# A nanobody against a helical face of purine-nucleoside phosphorylase

This site on purine-nucleoside phosphorylase poses a problem of mixed chemistry. A helix presents alanines and leucines among glutamines and a glutamate, with a short strand and proline-containing loops alongside. A binder has to cover the nonpolar surface without stranding the polar groups around it. Every structure and binding effect described here is computed, and none is measured.

Target sequence: MKLLGCEVLFCTNAAGSLRPEVGPGSLVALSDHINTMPGTPMVGPNDDRYGDRFFSLANAYDADYRAMLQSVAAEEGFPLTEGVFVSYPGPNFETAAEIRMMQIIGGDVVGMSVVPEVISARHCGLKVVAVSAITNLAEGLGDVKLSHAQTLAAAELSRQNFINLICGFLRKLA

Starting nanobody: QVQLQESGGGLVQAGGSLRLSCAASGNIFKNNALGWYRQAPGKEREFVAAILSTGKAYYADSVKGRFTISRDNAKNTVYLQMNSLKPEDTAVYYCASLVRNYWGQGTQVTVSS

Predicted starting complex, target first:
């Protein structure tokens, strides 16, 4: 996680895709999340110095910053999709049935991170922008095994586009 | 709309060479990866080579050392130089984007023994 001054948190992570057309090498700007973990970081005693006991997650993945990311991606000439992040606690990977459930409830990407950081950031009044780099399709979605060369090319493409996205975003903030 | 146009296919004898071209239109060429796939009759489409906007290239094991992928940013064009061709290289060759599902129409390469 990276804080951008006192006002914005820019989250990044690796994630699996629940959408066959959004494969390895893609970047996904997170529009919302579905928390399937058994708890949240705000369960328990509240420290009023940081935020209120009850708080909203409306627009938790700031829509204006997402539009800014889309502008940067368009200028850089690579696709940036938007999607809903589904948390999964792990350490085991999801079953094919769990993947189908996550698709049905409206998930687009799945991972083991991001959600606790976003909840904590929103509790203390930070705006959040988050981007997932797709490393794999989720269980049962890919029929064709990627060659090693395709996997390396996809990883390098996402790395390059991610750097350009962050740098472009920071320039627009200035 | 993004469009990919292949050219340069044809008939060649084993041991010969061909150069395929892929002209890309739209904004797909910058900060994207373009590549070549091939499909022989009755077989699954397979990866051949890809090149990133930085010029970094990746090859399937079956073509390493014989095929070279390159790009000309001024012409928005990707090339596949195919040397030491074998009958097993006979296929329809497709230009495609690595990440998104943009494909050309394909160009036939036939290598006679």
């Amino acid at each position: 996680m990276k804080l951008l001054g006192c006002e914005v948190l820019f989250c990044t992570n690796a994630a699996g895709s629940l959408r066959p057309e959004v494969g390895p090498g893609s970047l996904v700007a997170l529009s919302d999340h579905i928390n399937t973990m058994p708890g949240t970081p705000m369960v328990g005693p509240n420290d009023d110095r940081y935020g209120d006991r009850f708080f909203s997650l409306a627009n938790a993945y700031d829509a204006d910053y997402r539009a800014m990311l889309q502008s940067v991606a368009a200028e850089e000439g690579f696709p940036l999709t938007e999607g809903v992040f589904v948390s999964y606690p792990g350490p085991n990977f999801e079953t094919a049935a769990e993947i189908r459930m996550m698709q049905i409830i409206g998930g687009d990407v799945v991972g083991m991170s991001v959600v606790p950081e976003v909840i904590s950031a929103r509790h203390c009044g930070l705006k959040v922008v988050a981007v997932s780099a797709i490393t794999n399709l989720a269980e049962g979605l890919g029929d064709v095994k990627l060659s090693h060369a395709q996997t390396l090319a996809a990883a390098e493409l996402s790395r390059q586009n991610f750097i350009n996205l962050i740098c472009g975003f920071l320039r627009k903030l200035a | 709309q993004v469009q990919l146009q292949e050219s340069g296919g044809g008939l060649v004898q084993a041991g010969g060479s061909l150069r395929l071209s892929c002209a890309a239109s739209g904004n797909i060429f910058k900060n994207n990866a373009l590549g070549w796939y091939r499909q022989a009759p009755g077989k699954e489409r397979e990866f051949v080579a890809a090149i990133l906007s930085t010029g970094k290239a990746y090859y399937a094991d079956s073509v390493k050392g014989r095929f070279t992928i390159s790009r000309d940013n001024a012409k928005n064009t990707v090339y596949l130089q195919m040397n030491s061709l074998k009958p097993e290289d006979t296929a329809v060759y497709y230009c495609a984007s690595l990440v998104r599902n943009y494909w050309g129409q394909g160009t036939q390469v036939t290598v006679s023994s």

Residues are numbered sequentially along each chain, not by an antibody scheme. Each trial mutates the nanobody and is compared with the parent sequence, the best design up to that point.

## CDR1 and the edges of the site

Trial 1 is Ala33→Val in CDR1, where the alanine rests against target Leu157. The predicted effect is negative, and the model cannot place the variant with confidence. A branched side chain may be hard to accommodate among these neighbors.

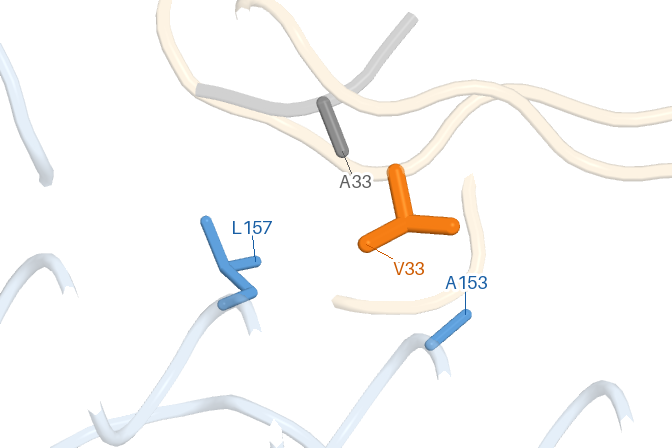
Ala33→Val near target Ala153 and Leu157, with the old side chain gray, the new one orange and target residues blue. The close-ups each come from a single predicted structure, whose polar contacts are dashed; only those that persist from model to model count as bonds in the text.

Trial 2 makes Tyr59→Asn in CDR2, replacing a ring that only grazes target Ala149. The mutation is expected to help, and it joins the parent sequence. The asparagine is just as peripheral, while binder Asn31 loses a hydrogen bond to target Glu76 and settles against Gly77. These contacts do not explain the gain.

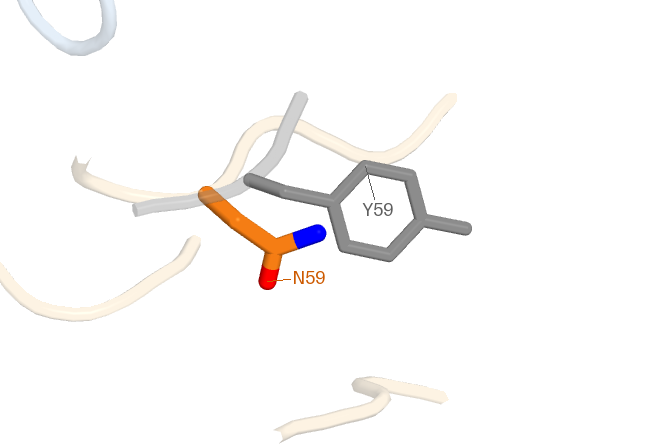
Tyr59→Asn, with no target residue close enough to be drawn.

Trial 3 tests Arg100→Asn in CDR3, where the arginine lightly brushes target Pro20, Glu21 and Leu137. The variant is inferior by the score. Asparagine keeps only a faint contact with Glu21, and although the framework gains contacts, binder Ala33 loses its hold on target Leu157. The arginine's positive charge may be useful near the glutamate.

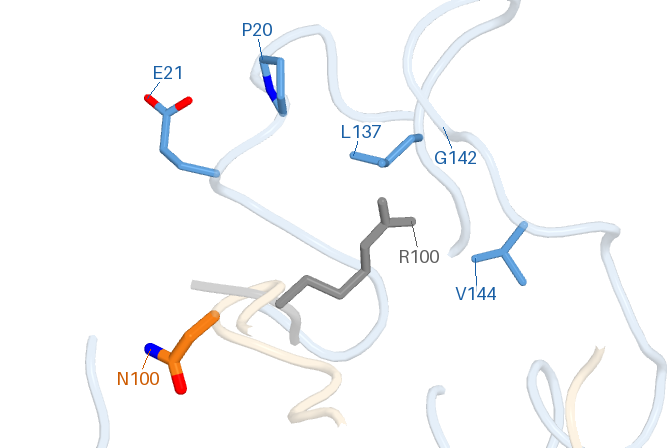
Arg100→Asn near target Pro20, Glu21 and Leu137.

## The nonpolar face of the helix

In trial 4, Tyr58→Ser changes a CDR2 residue that lies across target Leu152 and Ala153. The predicted effect is strongly negative, with no reliable binding arrangement. Serine is probably too small to replace the ring as a cover for this patch.

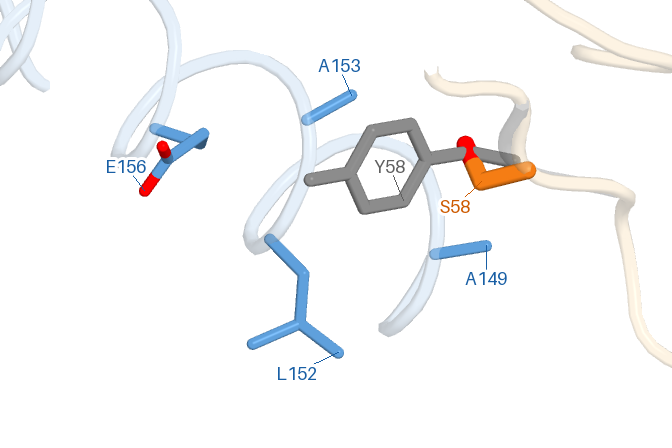
Tyr58→Ser, laid onto the earlier design's pose, near target Leu152 and Ala153.

Trial 5 combines Asn31→Gly, Asn32→Tyr, Tyr58→Ser and Arg100→Gly. In the parent sequence, Asn31 meets target Gly77, Asn32 skims Pro79, Tyr58 covers Leu152 and Ala153, and Arg100 brushes Pro20, Glu21 and Leu137. The set is expected to hurt badly, and its placement is uncertain. Ser58 does comparable damage alone, so little can be said about the other three.

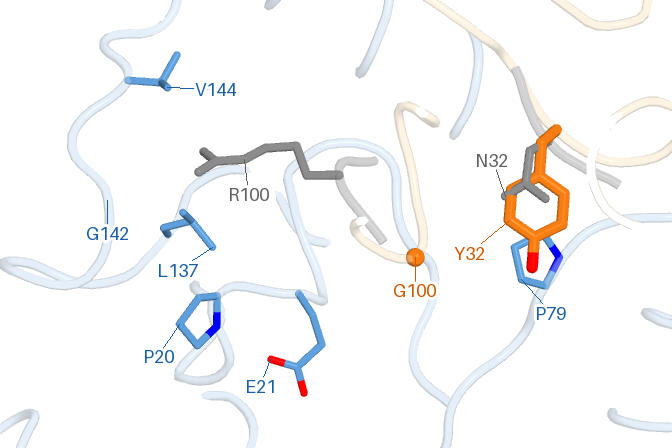
Arg100→Gly and Asn32→Tyr, laid onto the earlier design's pose, near target Glu21, Pro79 and Leu137.

Trial 6 is Leu98→Met in CDR3, where the leucine sits against target Ala153 and Leu157. By the score it is far inferior, and no dependable complex emerges. Methionine is also nonpolar, but its longer, unbranched shape may not fill the same space in this parent sequence.

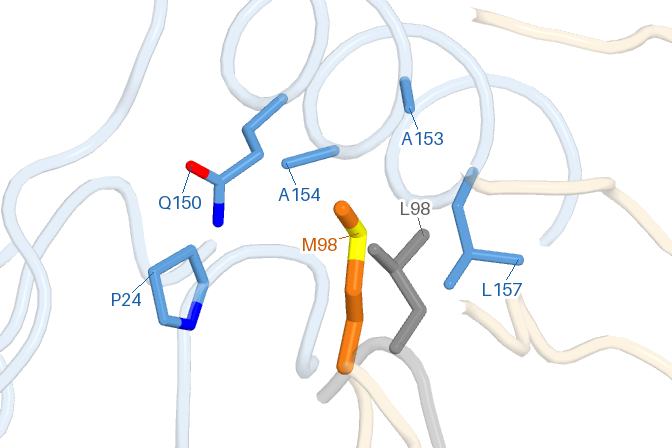
Leu98→Met near target Gln150, Ala153, Ala154 and Leu157.

Trial 7 brings together Ala33→Val, Tyr58→Thr, Leu98→Met and Val99→Thr. The first three positions contact target Leu152, Ala153 and Leu157 between them, while Val99 lies against Gly25 and forms a backbone hydrogen bond with Gly23. The predicted effect is again strongly negative, and the pose is unresolved. Two of these mutations are already unfavorable singly, so the result does not settle the value of either threonine.

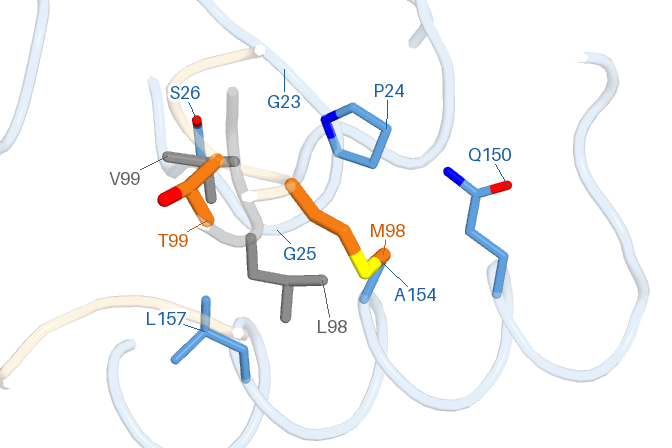
Val99→Thr and Leu98→Met near target Gly23, Gly25, Ser26 and Leu157.

## The strand and the CDR2 side of the helix

Trial 8 isolates Val99→Thr, at the position that meets target Gly23 and Gly25. This variant is superior by the score and becomes the parent sequence. Threonine keeps both contacts and adds one with Ser26. In the framework, Tyr37 now rests against target Val144 and Gln150, and Glu44 against Lys145. Threonine has nearly valine's shape but carries a hydroxyl, which plausibly suits the exposed backbone and serine of the strand.

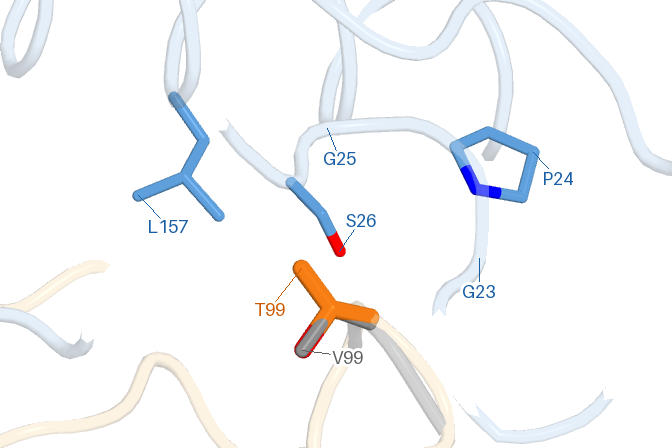
Val99→Thr beside target Gly23, Pro24, Gly25 and Ser26.

Trial 9 makes Leu52→Val in CDR2, shortening a side chain that leans on target Glu156. The mutation is expected to hurt considerably, and the model finds no convincing placement. With the surrounding residues unchanged, valine may leave a gap against the helix.

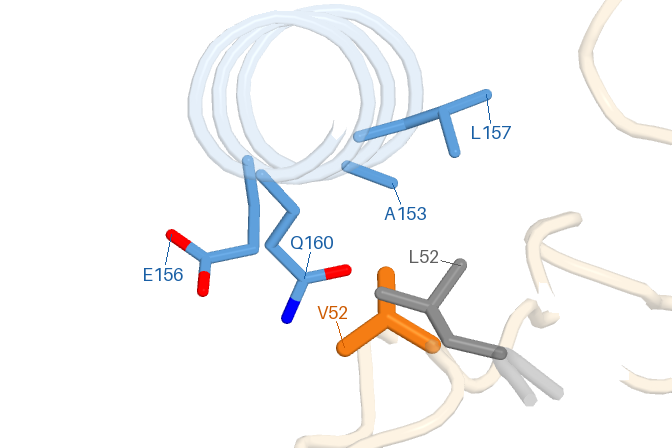
Leu52→Val near target Ala153, Glu156 and Leu157.

Trial 10 combines Asn32→Asp, Leu52→Val, Thr54→Asn and Leu98→Met. Beforehand, Asn32 skims target Pro79, Leu52 leans on Glu156, Thr54 just reaches Gln160, and Leu98 contacts Ala153 and Leu157. The predicted effect is positive, and all four are carried forward.

Asn54 hydrogen-bonds to target Glu156 and Gln160, Val52 nestles against Ala153, Glu156 and Leu157, and Met98 extends over Gln150, Ala153 and Ala154. Asp32 only grazes Leu157. Binder Lys56 gains a salt bridge to target Glu156 and Ser53 a hydrogen bond to Gln160, while Ala33 loosens from Leu157. Val52 and Met98 are each unfavorable alone in earlier trials, so their value appears to depend on context. The new polar network may seat the helix differently, but no single mutation can take the credit.

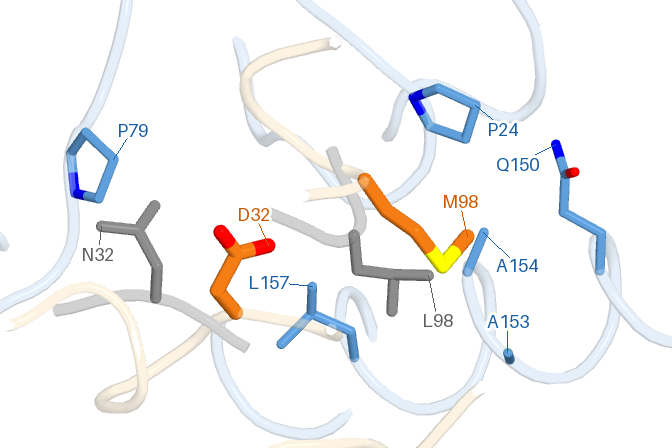
Leu98→Met and Asn32→Asp near target Pro79, Gln150, Ala154 and Leu157.

## The CDR3 rim and the center of the helix

Trial 11 tries Arg100→His, with the arginine now in light contact with target Glu21. The result is inferior by the score. Histidine grazes Glu21 and Pro79, and binder Met98 trades target Gln150 for Pro24. Like asparagine, histidine is shorter than arginine and mostly uncharged, which fits a preference for a long, positive side chain.

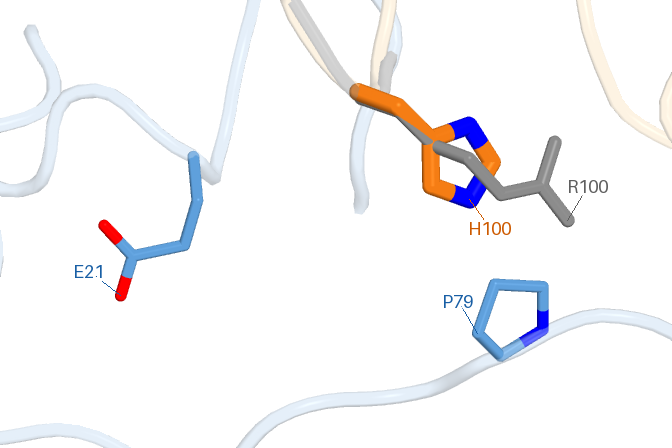
Arg100→His near target Glu21 and Pro79.

Trial 12 applies Ala33→Ile, Asn54→Leu, Tyr58→His and Met98→Asp. Ala33 is only just in reach of target Leu157, and Asn54 bonds to Glu156 and Gln160. Tyr58 covers Leu152, Ala153 and Glu156, and Met98 spans Gln150, Ala153 and Ala154. The combination is expected to hurt severely, and it yields no trustworthy pose. Leucine cannot make the asparagine's side-chain hydrogen bonds, and aspartate brings charge to a largely nonpolar patch, but the individual costs are unknown.

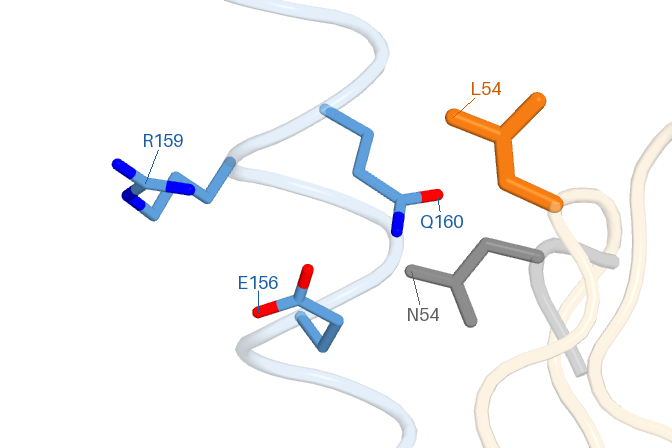
Asn54→Leu near target Glu156, Arg159 and Gln160.

Trial 13 returns to Ala33→Val, with the alanine still making only slight contact with target Leu157. Here the mutation is expected to help, and it enters the parent sequence. Valine fits against both Ala153 and Leu157. Binder Asn31 exchanges a hydrogen bond to the target's Glu76 backbone for one to Asn161, and binder Asn101 reaches Leu137, though Ser53 loses its bond to Gln160. The contrast with trial 1 suggests that the intervening mutations open a space that valine can fill.

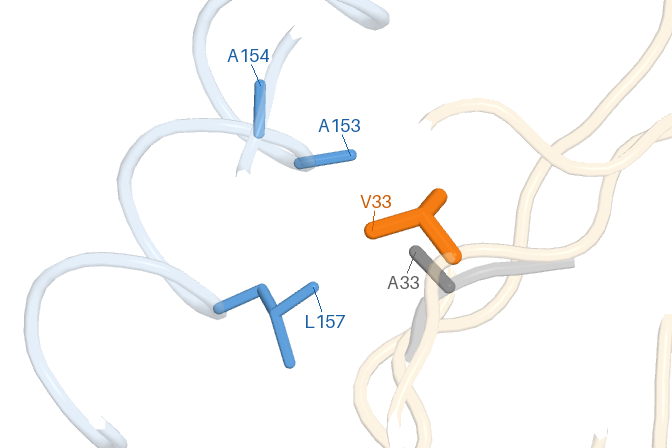
Ala33→Val near target Ala153, Ala154 and Leu157.

## Across the helix and its neighboring loops

Trial 14 restores four starting residues through Val33→Ala, Asn54→Thr, Met98→Leu and Thr99→Val. In the parent sequence, Val33 contacts target Ala153 and Leu157, Asn54 bonds to Glu156 and Gln160, and Met98 meets Pro24, Gln150 and Ala154. Thr99 lies on Gly25, with backbone hydrogen bonds to Gly23 and Ser26. The variant is far inferior by the score. Positions 33, 54 and 98 retain only glancing contacts, Val99 makes neither hydrogen bond, and the salt bridge from binder Lys56 disappears. The loss probably reflects loosening across the whole interface.

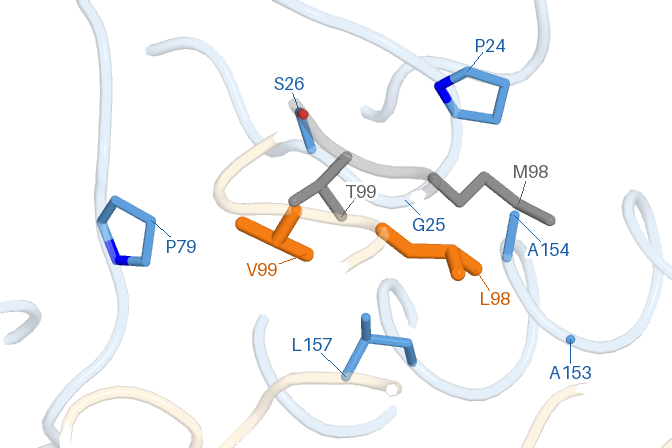
Thr99→Val and Met98→Leu near target Gly25, Ser26, Pro79 and Leu157.

Trial 15 tests Tyr58→Thr alone, removing the ring from target Leu152 and Ala153. The predicted effect is strongly negative. Threonine contacts Ala149 instead, leaving the leucine without its partner. As with serine, a small hydroxyl-bearing side chain seems a poor substitute for a broad aromatic surface.

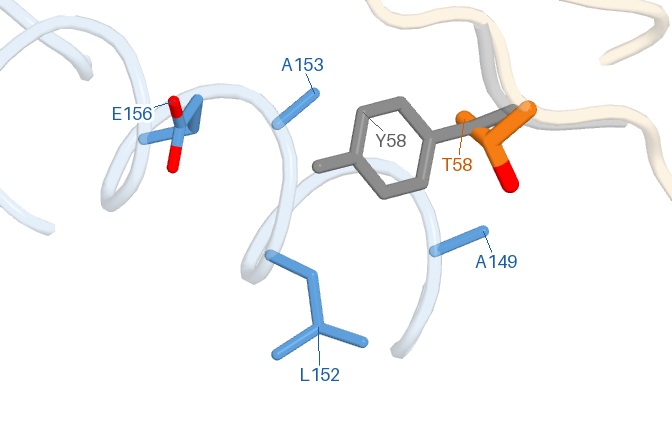
Tyr58→Thr near target Ala149, Leu152 and Ala153.

Trial 16 is Arg100→Tyr, where the arginine skirts target Pro20, Glu21, Gly23 and Pro79. It is expected to hurt substantially. Tyrosine makes only faint contact with Glu21 and Pro79. Binder Thr99 loses its contact with target Gly25 and its bond to Ser26, and Asn31 loses its bond to Asn161, despite new hydrogen bonds elsewhere. Besides removing the charge, the rigid ring may disturb how CDR3 meets the strand.

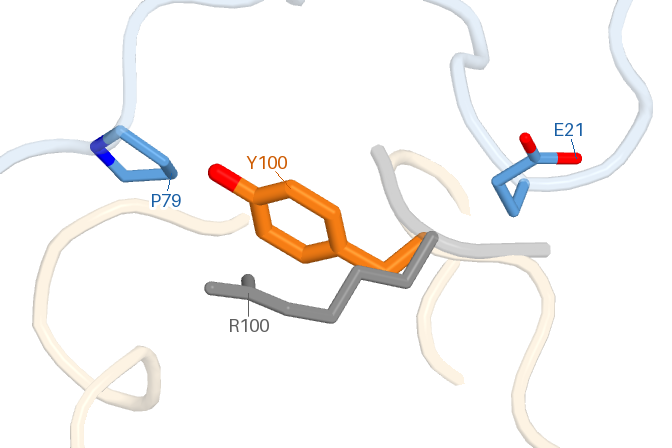
Arg100→Tyr near target Glu21 and Pro79.

## What this target wants

The best design is that of trial 13, which is far superior to the start by the score and has a confidently predicted interface. It carries Asn32→Asp, Ala33→Val, Leu52→Val, Thr54→Asn, Tyr59→Asn, Leu98→Met and Val99→Thr.

Final nanobody: QVQLQESGGGLVQAGGSLRLSCAASGNIFKNDVLGWYRQAPGKEREFVAAIVSNGKAYNADSVKGRFTISRDNAKNTVYLQMNSLKPEDTAVYYCASMTRNYWGQGTQVTVSS

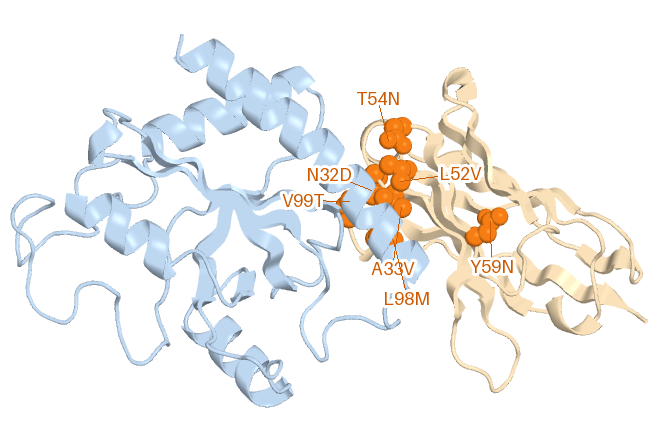
The final complex, with the target pale blue, the binder pale orange and side chains that differ from the start as orange spheres.

The predictions favor a closely fitted nonpolar cover for the helix. Binder Tyr58 supplies a broad ring over target Leu152 and Ala153, Val33 and Val52 supply compact side chains against Ala153 and Leu157, and Met98 reaches Pro24, Gln150 and Ala154. Both valines and the methionine are favored only alongside other mutations, so they are best judged together with their neighbors.

Around this core, the predictions favor polar partners. Binder Asn54 and Lys56 engage target Glu156, with Asn54 also bonding to Gln160, while Asn31 bonds to Asn161 and framework Tyr37 to Gln150. Position 99 suits a small polar residue, threonine, beside target Gly23, Gly25 and Ser26. At position 100, arginine outranks asparagine, histidine and tyrosine despite its light contacts.

The changes to avoid, by these predictions, are shrinking Tyr58, replacing Arg100 with a neutral residue, and reshaping the nonpolar core without regard to the surrounding side chains. Combinations that remove the hydrogen bonds of Asn54 also fare poorly.